Mutations in a minibinder against a DUF2889 protein

The target is a DUF2889 domain-containing protein from Eubacteriales. Its site is largely helical, mixing hydrophobic and polar side chains, and takes in a strand and several loops with charged residues.

Target sequence: MYLFNRSISVNVHSQDLKILRVEGIFIDTHHELCLTLEVDIETYRIVSAQGELRRSPHSDCQETQERIQNLVGINLKKNVRKQILAAVGLKNGCTHITDLTLECVKGVMQATYQLMHKTMEAEQVDELVNQFLAGSCLHYQQH

Starting three-helix minibinder: QNFFSKLSPSTIKFFFLFMKALKKAMKAAKKKGFPPMSPDEVLDANFDDFLDFLDKALEEEEEQ

In silico complex, binder last:
């Protein structure tokens, strides 16, 4: 007899290389929830967030379901863990929604590396990193 | 036109800081005794260090 299970899955894809679509699913013995995020590749902001809590033993996760829209506008380029905790976590939030959201952001970062790798030559990626480590930074000329 | 010419300056800077943080997370994983890992494996297994390095790099950029 199985006593406990937990499965977390994250899918990140893009049809147009403008939006990263993130689909997260959290299913365990006591919870079933899903989360769909859309991230703008030009800004790395969450521009859409939708979620559904299908099964939960506690009302605090049900109340936090309404907070999922607070993820919209989060800038993944700024203290992302802190912003997610403020939006769906902390004392009035849900740890399971928070955990799934953090897994989705991890998926975005892994997809970001893959995006760079697939659209840039390996030498370009290595050169960027080597310039940074050698104390040199790429300058963006503003004039 | 290469990929960089199509990105905003802010996004290009983010990619540089991203790669800086990832390299630091790879070094930190090695110091912790992790087996040799690819960048994807580091982003999975040592994600917390990656985010910490990324947050620090972003804070330093804001100070400039």

All structures and outcomes are computed rather than measured, with effects on binding estimated from the interfaces of predicted complexes. Each design is compared with the reference, the best design so far. Target residues are labelled as such, and all others belong to the binder.

The first design is Phe47Leu/Glu59Gln, both in helix 3. Phe47 rests against target Val105, Lys106 and Met109, while Glu59 has no stable partner. The pair underperforms the reference in silico by a wide margin. Leu47 keeps only target Lys106 and the binder shifts, possibly because leucine cannot cover the surface that the ring does.

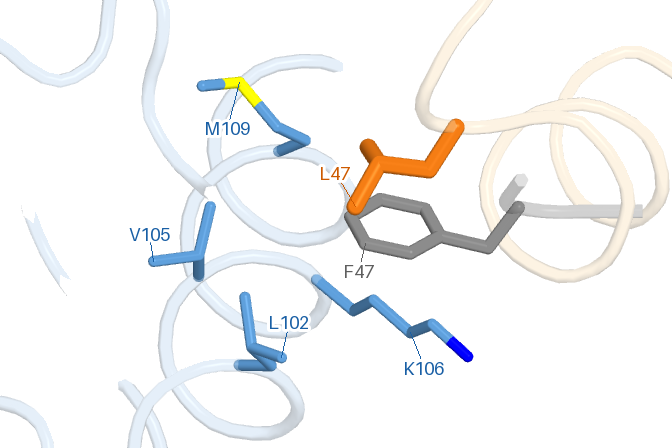
Phe47Leu beside target Val105, Lys106 and Met109, with the old side chain gray, the new one orange and target residues blue. Here and below, any dashes link polar atoms that lie close in one sampled model; some don't hold up in repeat predictions, and the text doesn't count them.

Thr11Pro/Lys20Asp changes helix 1, where Thr11 hydrogen-bonds to the backbone of target Glu42 and Lys20 makes no lasting contact. In silico, this design heavily underperforms. Pro11 still touches target Glu42 but lacks the hydrogen bond. Proline may also disturb the helix, though neither mutation is tested alone.

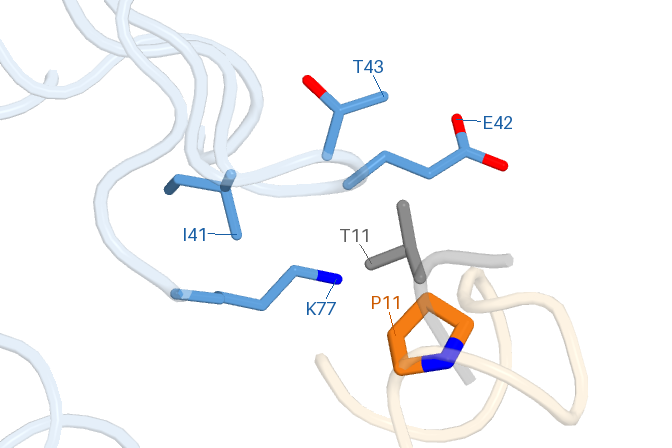
Thr11Pro near target Ile41, Glu42 and Lys77.

Leu22Trp/Asp44Gln replaces a helix 1 leucine lying against target Tyr113 and a helix 2 aspartate that holds target Lys106 by a salt bridge and a backbone hydrogen bond. The design underperforms in silico. Trp22 finds no new partner and Gln44 only grazes target Lys106 and Gln110, so the lost charge pairing may contribute.

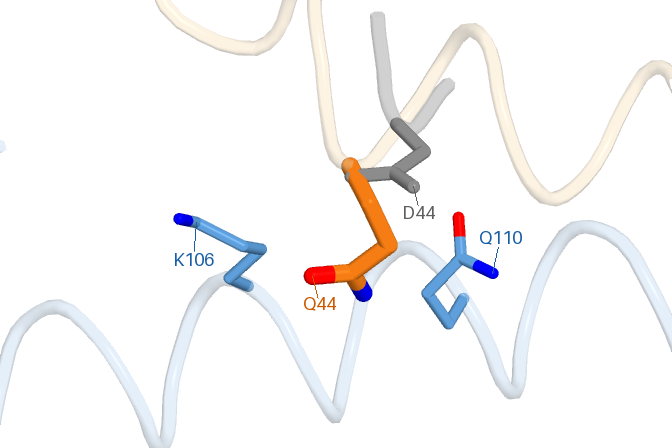
Asp44Gln with target Lys106 and Gln110.

Phe47Gln alone replaces the ring that covers target Val105, Lys106 and Met109. It greatly underperforms the reference in silico. Gln47 touches target Lys106 and hydrogen-bonds to its backbone, but the other contacts go, as does the Asp44 salt bridge. A polar amide appears to be a poor match for valine and methionine.

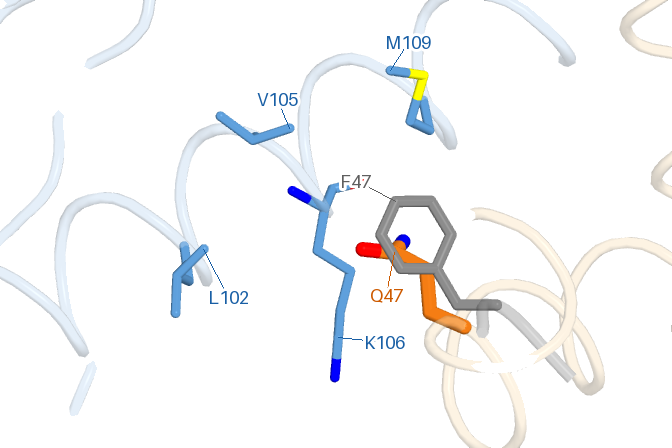
Phe47Gln with target Val105, Lys106 and Met109.

In Phe4Leu/Asp40Glu, the original Phe4 meets target Leu128 from the N-terminal loop. Asp40, in helix 2, touches target Tyr113, hydrogen-bonds to target Gln114 and has a backbone hydrogen bond with target Gln110. The result is about level with the reference in silico. Leu4 moves to target Thr119, and Glu40 keeps all but the bond to target Gln114, suggesting that these conservative changes are accommodated.

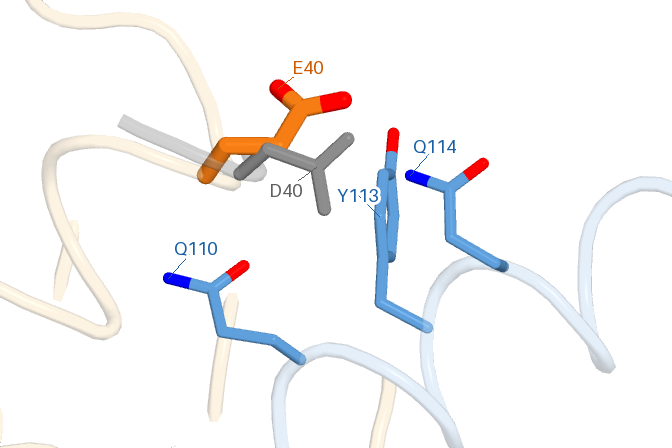
Asp40Glu with target Gln110, Tyr113 and Gln114.

Phe4Arg/Phe16Gly removes the loop ring on target Leu128 and a helix 1 ring on target Leu128 and Phe132. In silico, it roughly matches the reference. Arg4 has no stable partner and Gly16 hardly reaches the target, while helix 3 gains contacts with target Lys77 and Lys78. Either the rings matter little or those gains compensate.

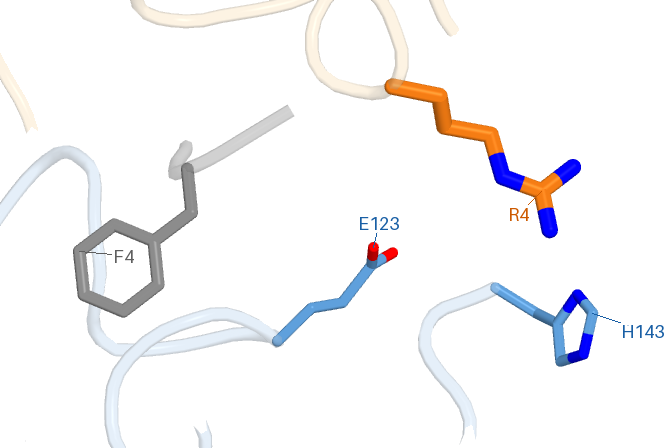
Phe4Arg with target Glu123 and His143, the old binder overlaid on the new pose.

Phe3Leu shrinks a loop residue that lies on target Thr119. Performance in silico is essentially unchanged. Leu3 keeps that contact and adds target Leu17, so an aromatic ring seems unnecessary here.

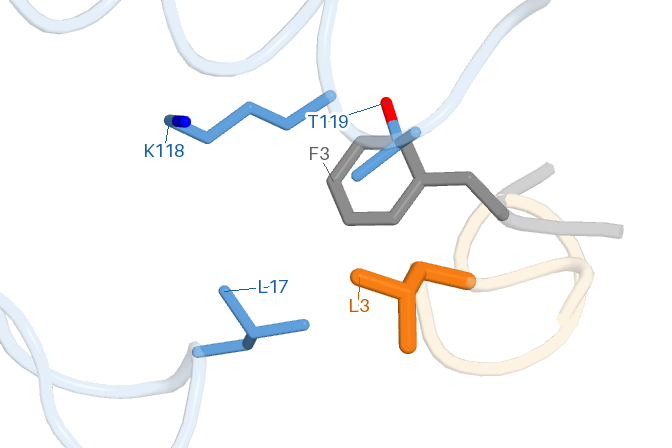
Phe3Leu near target Leu17 and Thr119, the old binder overlaid on the new pose.

Phe4Arg, now alone, puts a charge in place of the ring touching target Leu128. The design is on a par with the reference in silico. Arg4 again settles on no target residue, which suggests that the Phe4 contact is dispensable.

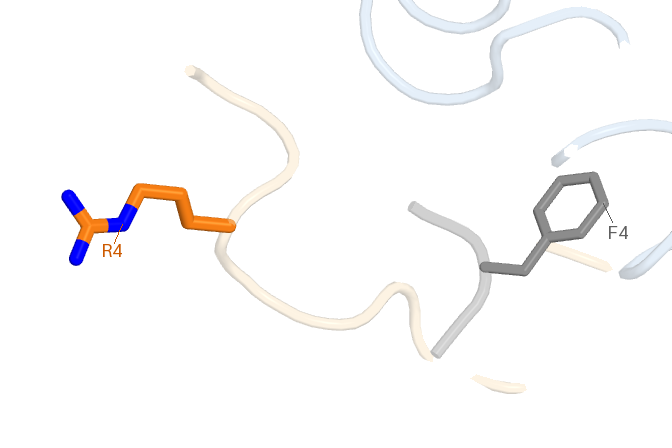
Phe4Arg, the old binder overlaid on the new pose, with no target residue near enough to draw.

Ser10Gln/Phe18Ser alters helix 1. Ser10 has no regular partner, whereas Phe18 nestles among target Met109, Thr112, Tyr113 and Met116. This design underperforms severely in silico. Neither new residue holds a target contact. The likeliest cause is that a small polar serine leaves this largely hydrophobic patch uncovered, although the mutations are not separated.

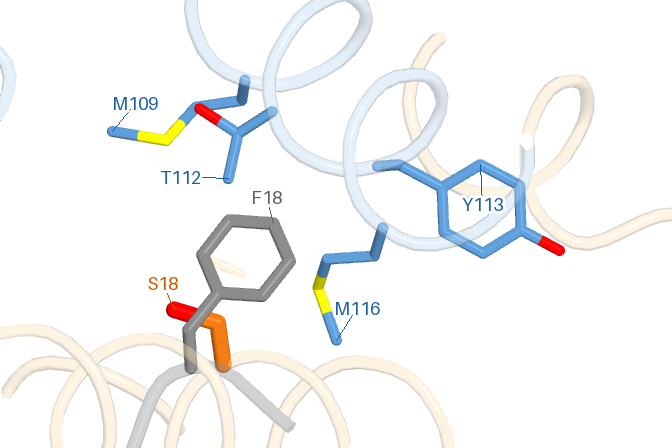
Phe18Ser among target Met109, Thr112, Tyr113 and Met116.

Phe3Val puts a small branched side chain where the ring meets target Thr119. It performs about as well as the reference in silico. Like leucine, Val3 reaches target Leu17 and Thr119, consistent with a modest hydrophobic group being enough.

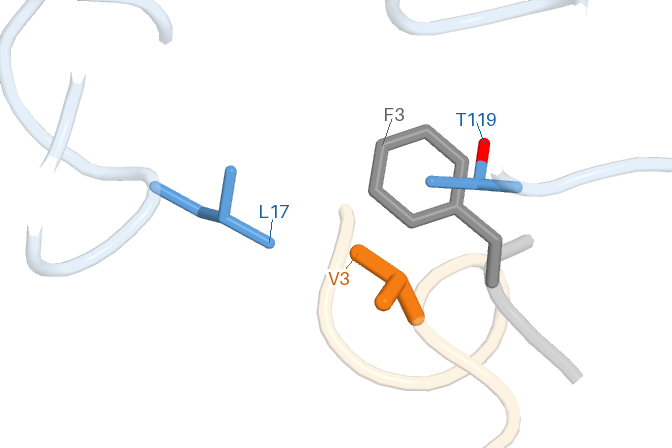
Phe3Val near target Leu17 and Thr119, the old binder overlaid on the new pose.

Leu7Phe/Asp40Glu changes a loop leucine with no lasting contact and the aspartate beside target Gln110, Tyr113 and Gln114. It outperforms the reference in silico, and both mutations are carried forward. Phe7 reaches target Leu17, Ile41 and Leu115, while Glu40 preserves the aspartate's contacts. Since Asp40Glu also appears in an earlier neutral pair, the new hydrophobic packing is the more probable source of the gain, but it is not isolated.

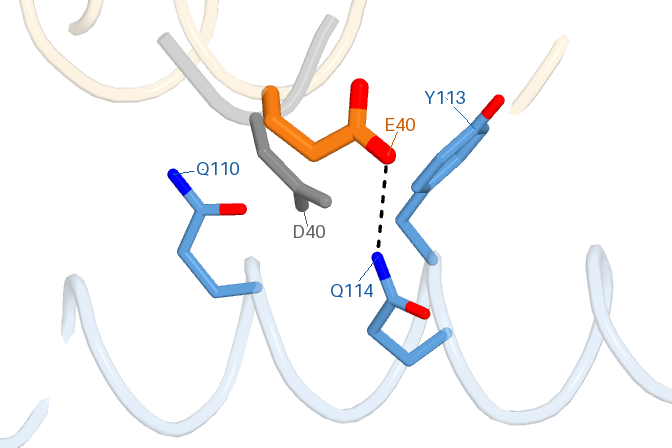
Asp40Glu beside target Gln110, Tyr113 and Gln114.

Asp55Gln/Leu58Thr lies in helix 3, where Asp55 only brushes the target loop of Lys77, Lys78 and Asn79, and Leu58 leans on target Lys77. In silico, the design outperforms the reference and replaces it. Gln55 lies against target Lys78 and Asn79, hydrogen-bonding to the latter's backbone and side chain, and Thr58 touches both lysines. Neutral polar groups seem to suit this polar loop.

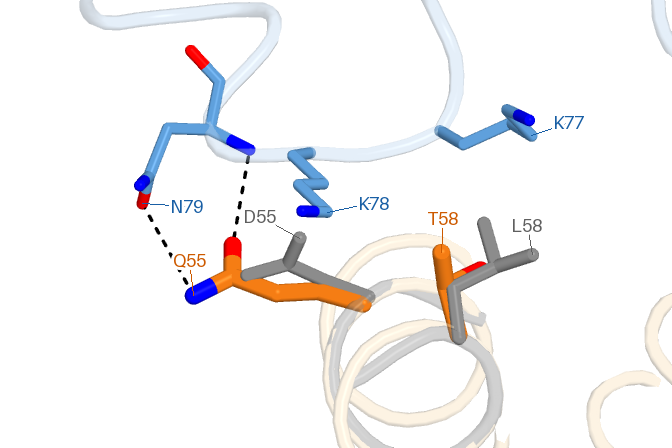
Asp55Gln/Leu58Thr with target Lys77, Lys78 and Asn79, the old binder overlaid on the new pose.

Next is Phe3Tyr/Leu43Thr. In the current reference, Phe3 contacts target Thr119, Met120 and Leu128, and Leu43 in helix 2 contacts target Met109 and Gln110. The pair underperforms markedly in silico. Tyr3 sits on target Leu17 and Thr119, while Thr43 hydrogen-bonds to target Gln110 but leaves target Met109. Lost hydrophobic packing at either position could be responsible.

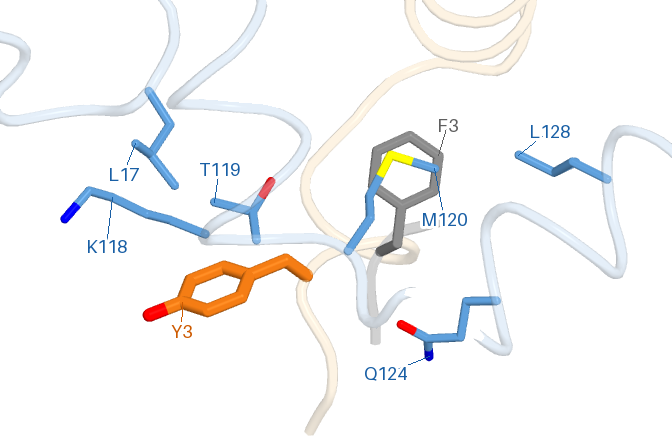
Phe3Tyr with target Leu17, Thr119, Met120 and Leu128.

Glu40Lys/Glu62Lys reverses two charges. Glu40 engages target Gln110, Tyr113 and Gln114, and Glu62 in helix 3 forms a salt bridge with target Lys78. The design underperforms the reference in silico. Lys40 retains the glutamate's contacts, but Lys62 loses the bridge. Placing a positive charge near the target's lysines is a plausible cause, though untested alone.

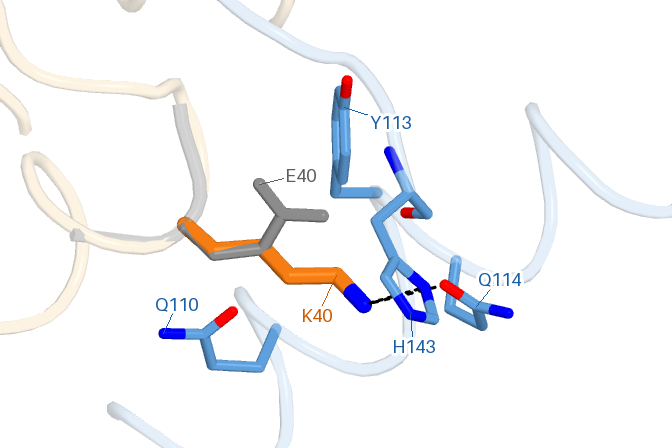
Glu40Lys with target Gln110, Tyr113 and Gln114, the old binder overlaid on the new pose.

Phe47Gln/Gln55Thr changes the ring on target Val105, Lys106 and Met109 and the glutamine on target Lys78 and Asn79. In silico, it comes out about even with the reference, which stays. Gln47 touches only target Lys106, while Thr55 keeps target Lys78 and the bond to the backbone of target Asn79. Given the earlier cost of Phe47Gln, either threonine offsets it or this reference tolerates it better.

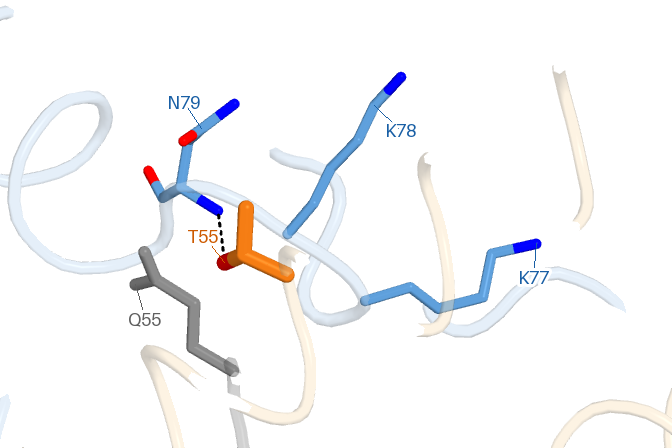
Gln55Thr with target Lys77, Lys78 and Asn79.

Gln55Thr alone shortens the side chain that meets target Lys78 and Asn79, leaving Phe47 in place. It outperforms the reference in silico and is kept. Thr55 again touches target Lys78 and bonds to the backbone of target Asn79. It adds no contact, so contacts do not explain the gain, but a less flexible side chain may be cheaper to hold in place. The result also suggests that Phe47Gln cancels this benefit in the previous design.

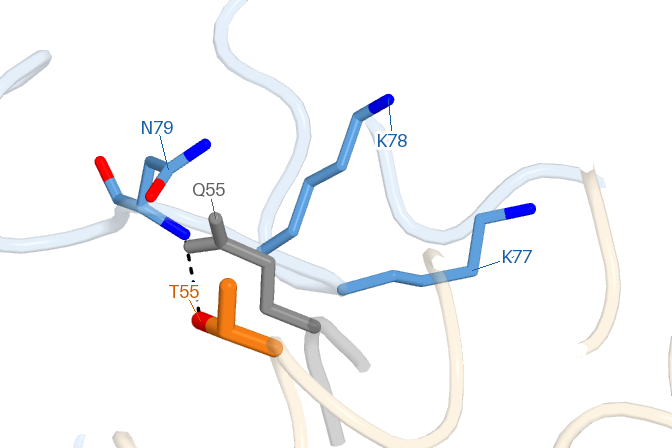
Gln55Thr beside target Lys77, Lys78 and Asn79.

The best design overall carries Leu7Phe/Asp40Glu/Asp55Thr/Leu58Thr relative to the start, which it far outperforms in silico. Its interface is predicted with confidence.

Final sequence: QNFFSKFSPSTIKFFFLFMKALKKAMKAAKKKGFPPMSPEEVLDANFDDFLDFLTKATEEEEEQ

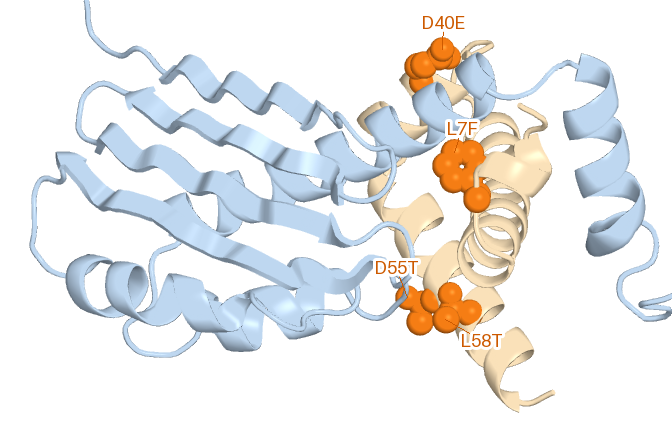
The final complex, with the target pale blue, the binder pale orange and side chains that differ from the start as orange spheres.

Against this target, the predictions favor a hydrophobic center built on Phe18 and Phe47, whose rings cover the target helix from Val105 to Met116, with Leu43 alongside. Around it, they favor phenylalanine at position 7 near target Leu115, a hydrogen-bonding threonine at 11, and small polar side chains at 55 and 58 facing target Lys77 to Asn79, with an acidic residue at 62. Of these, only Phe47 and Thr55 are supported by single mutations.

Position 3 accepts smaller hydrophobic residues, position 4 tolerates even arginine, and either acid appears to serve at 40. The predictions disfavor small or polar replacements at 18, 43 and 47, even where a hydrogen bond is gained, along with designs that put proline at 11, remove the charge at 44 or reverse the charges at 40 and 62.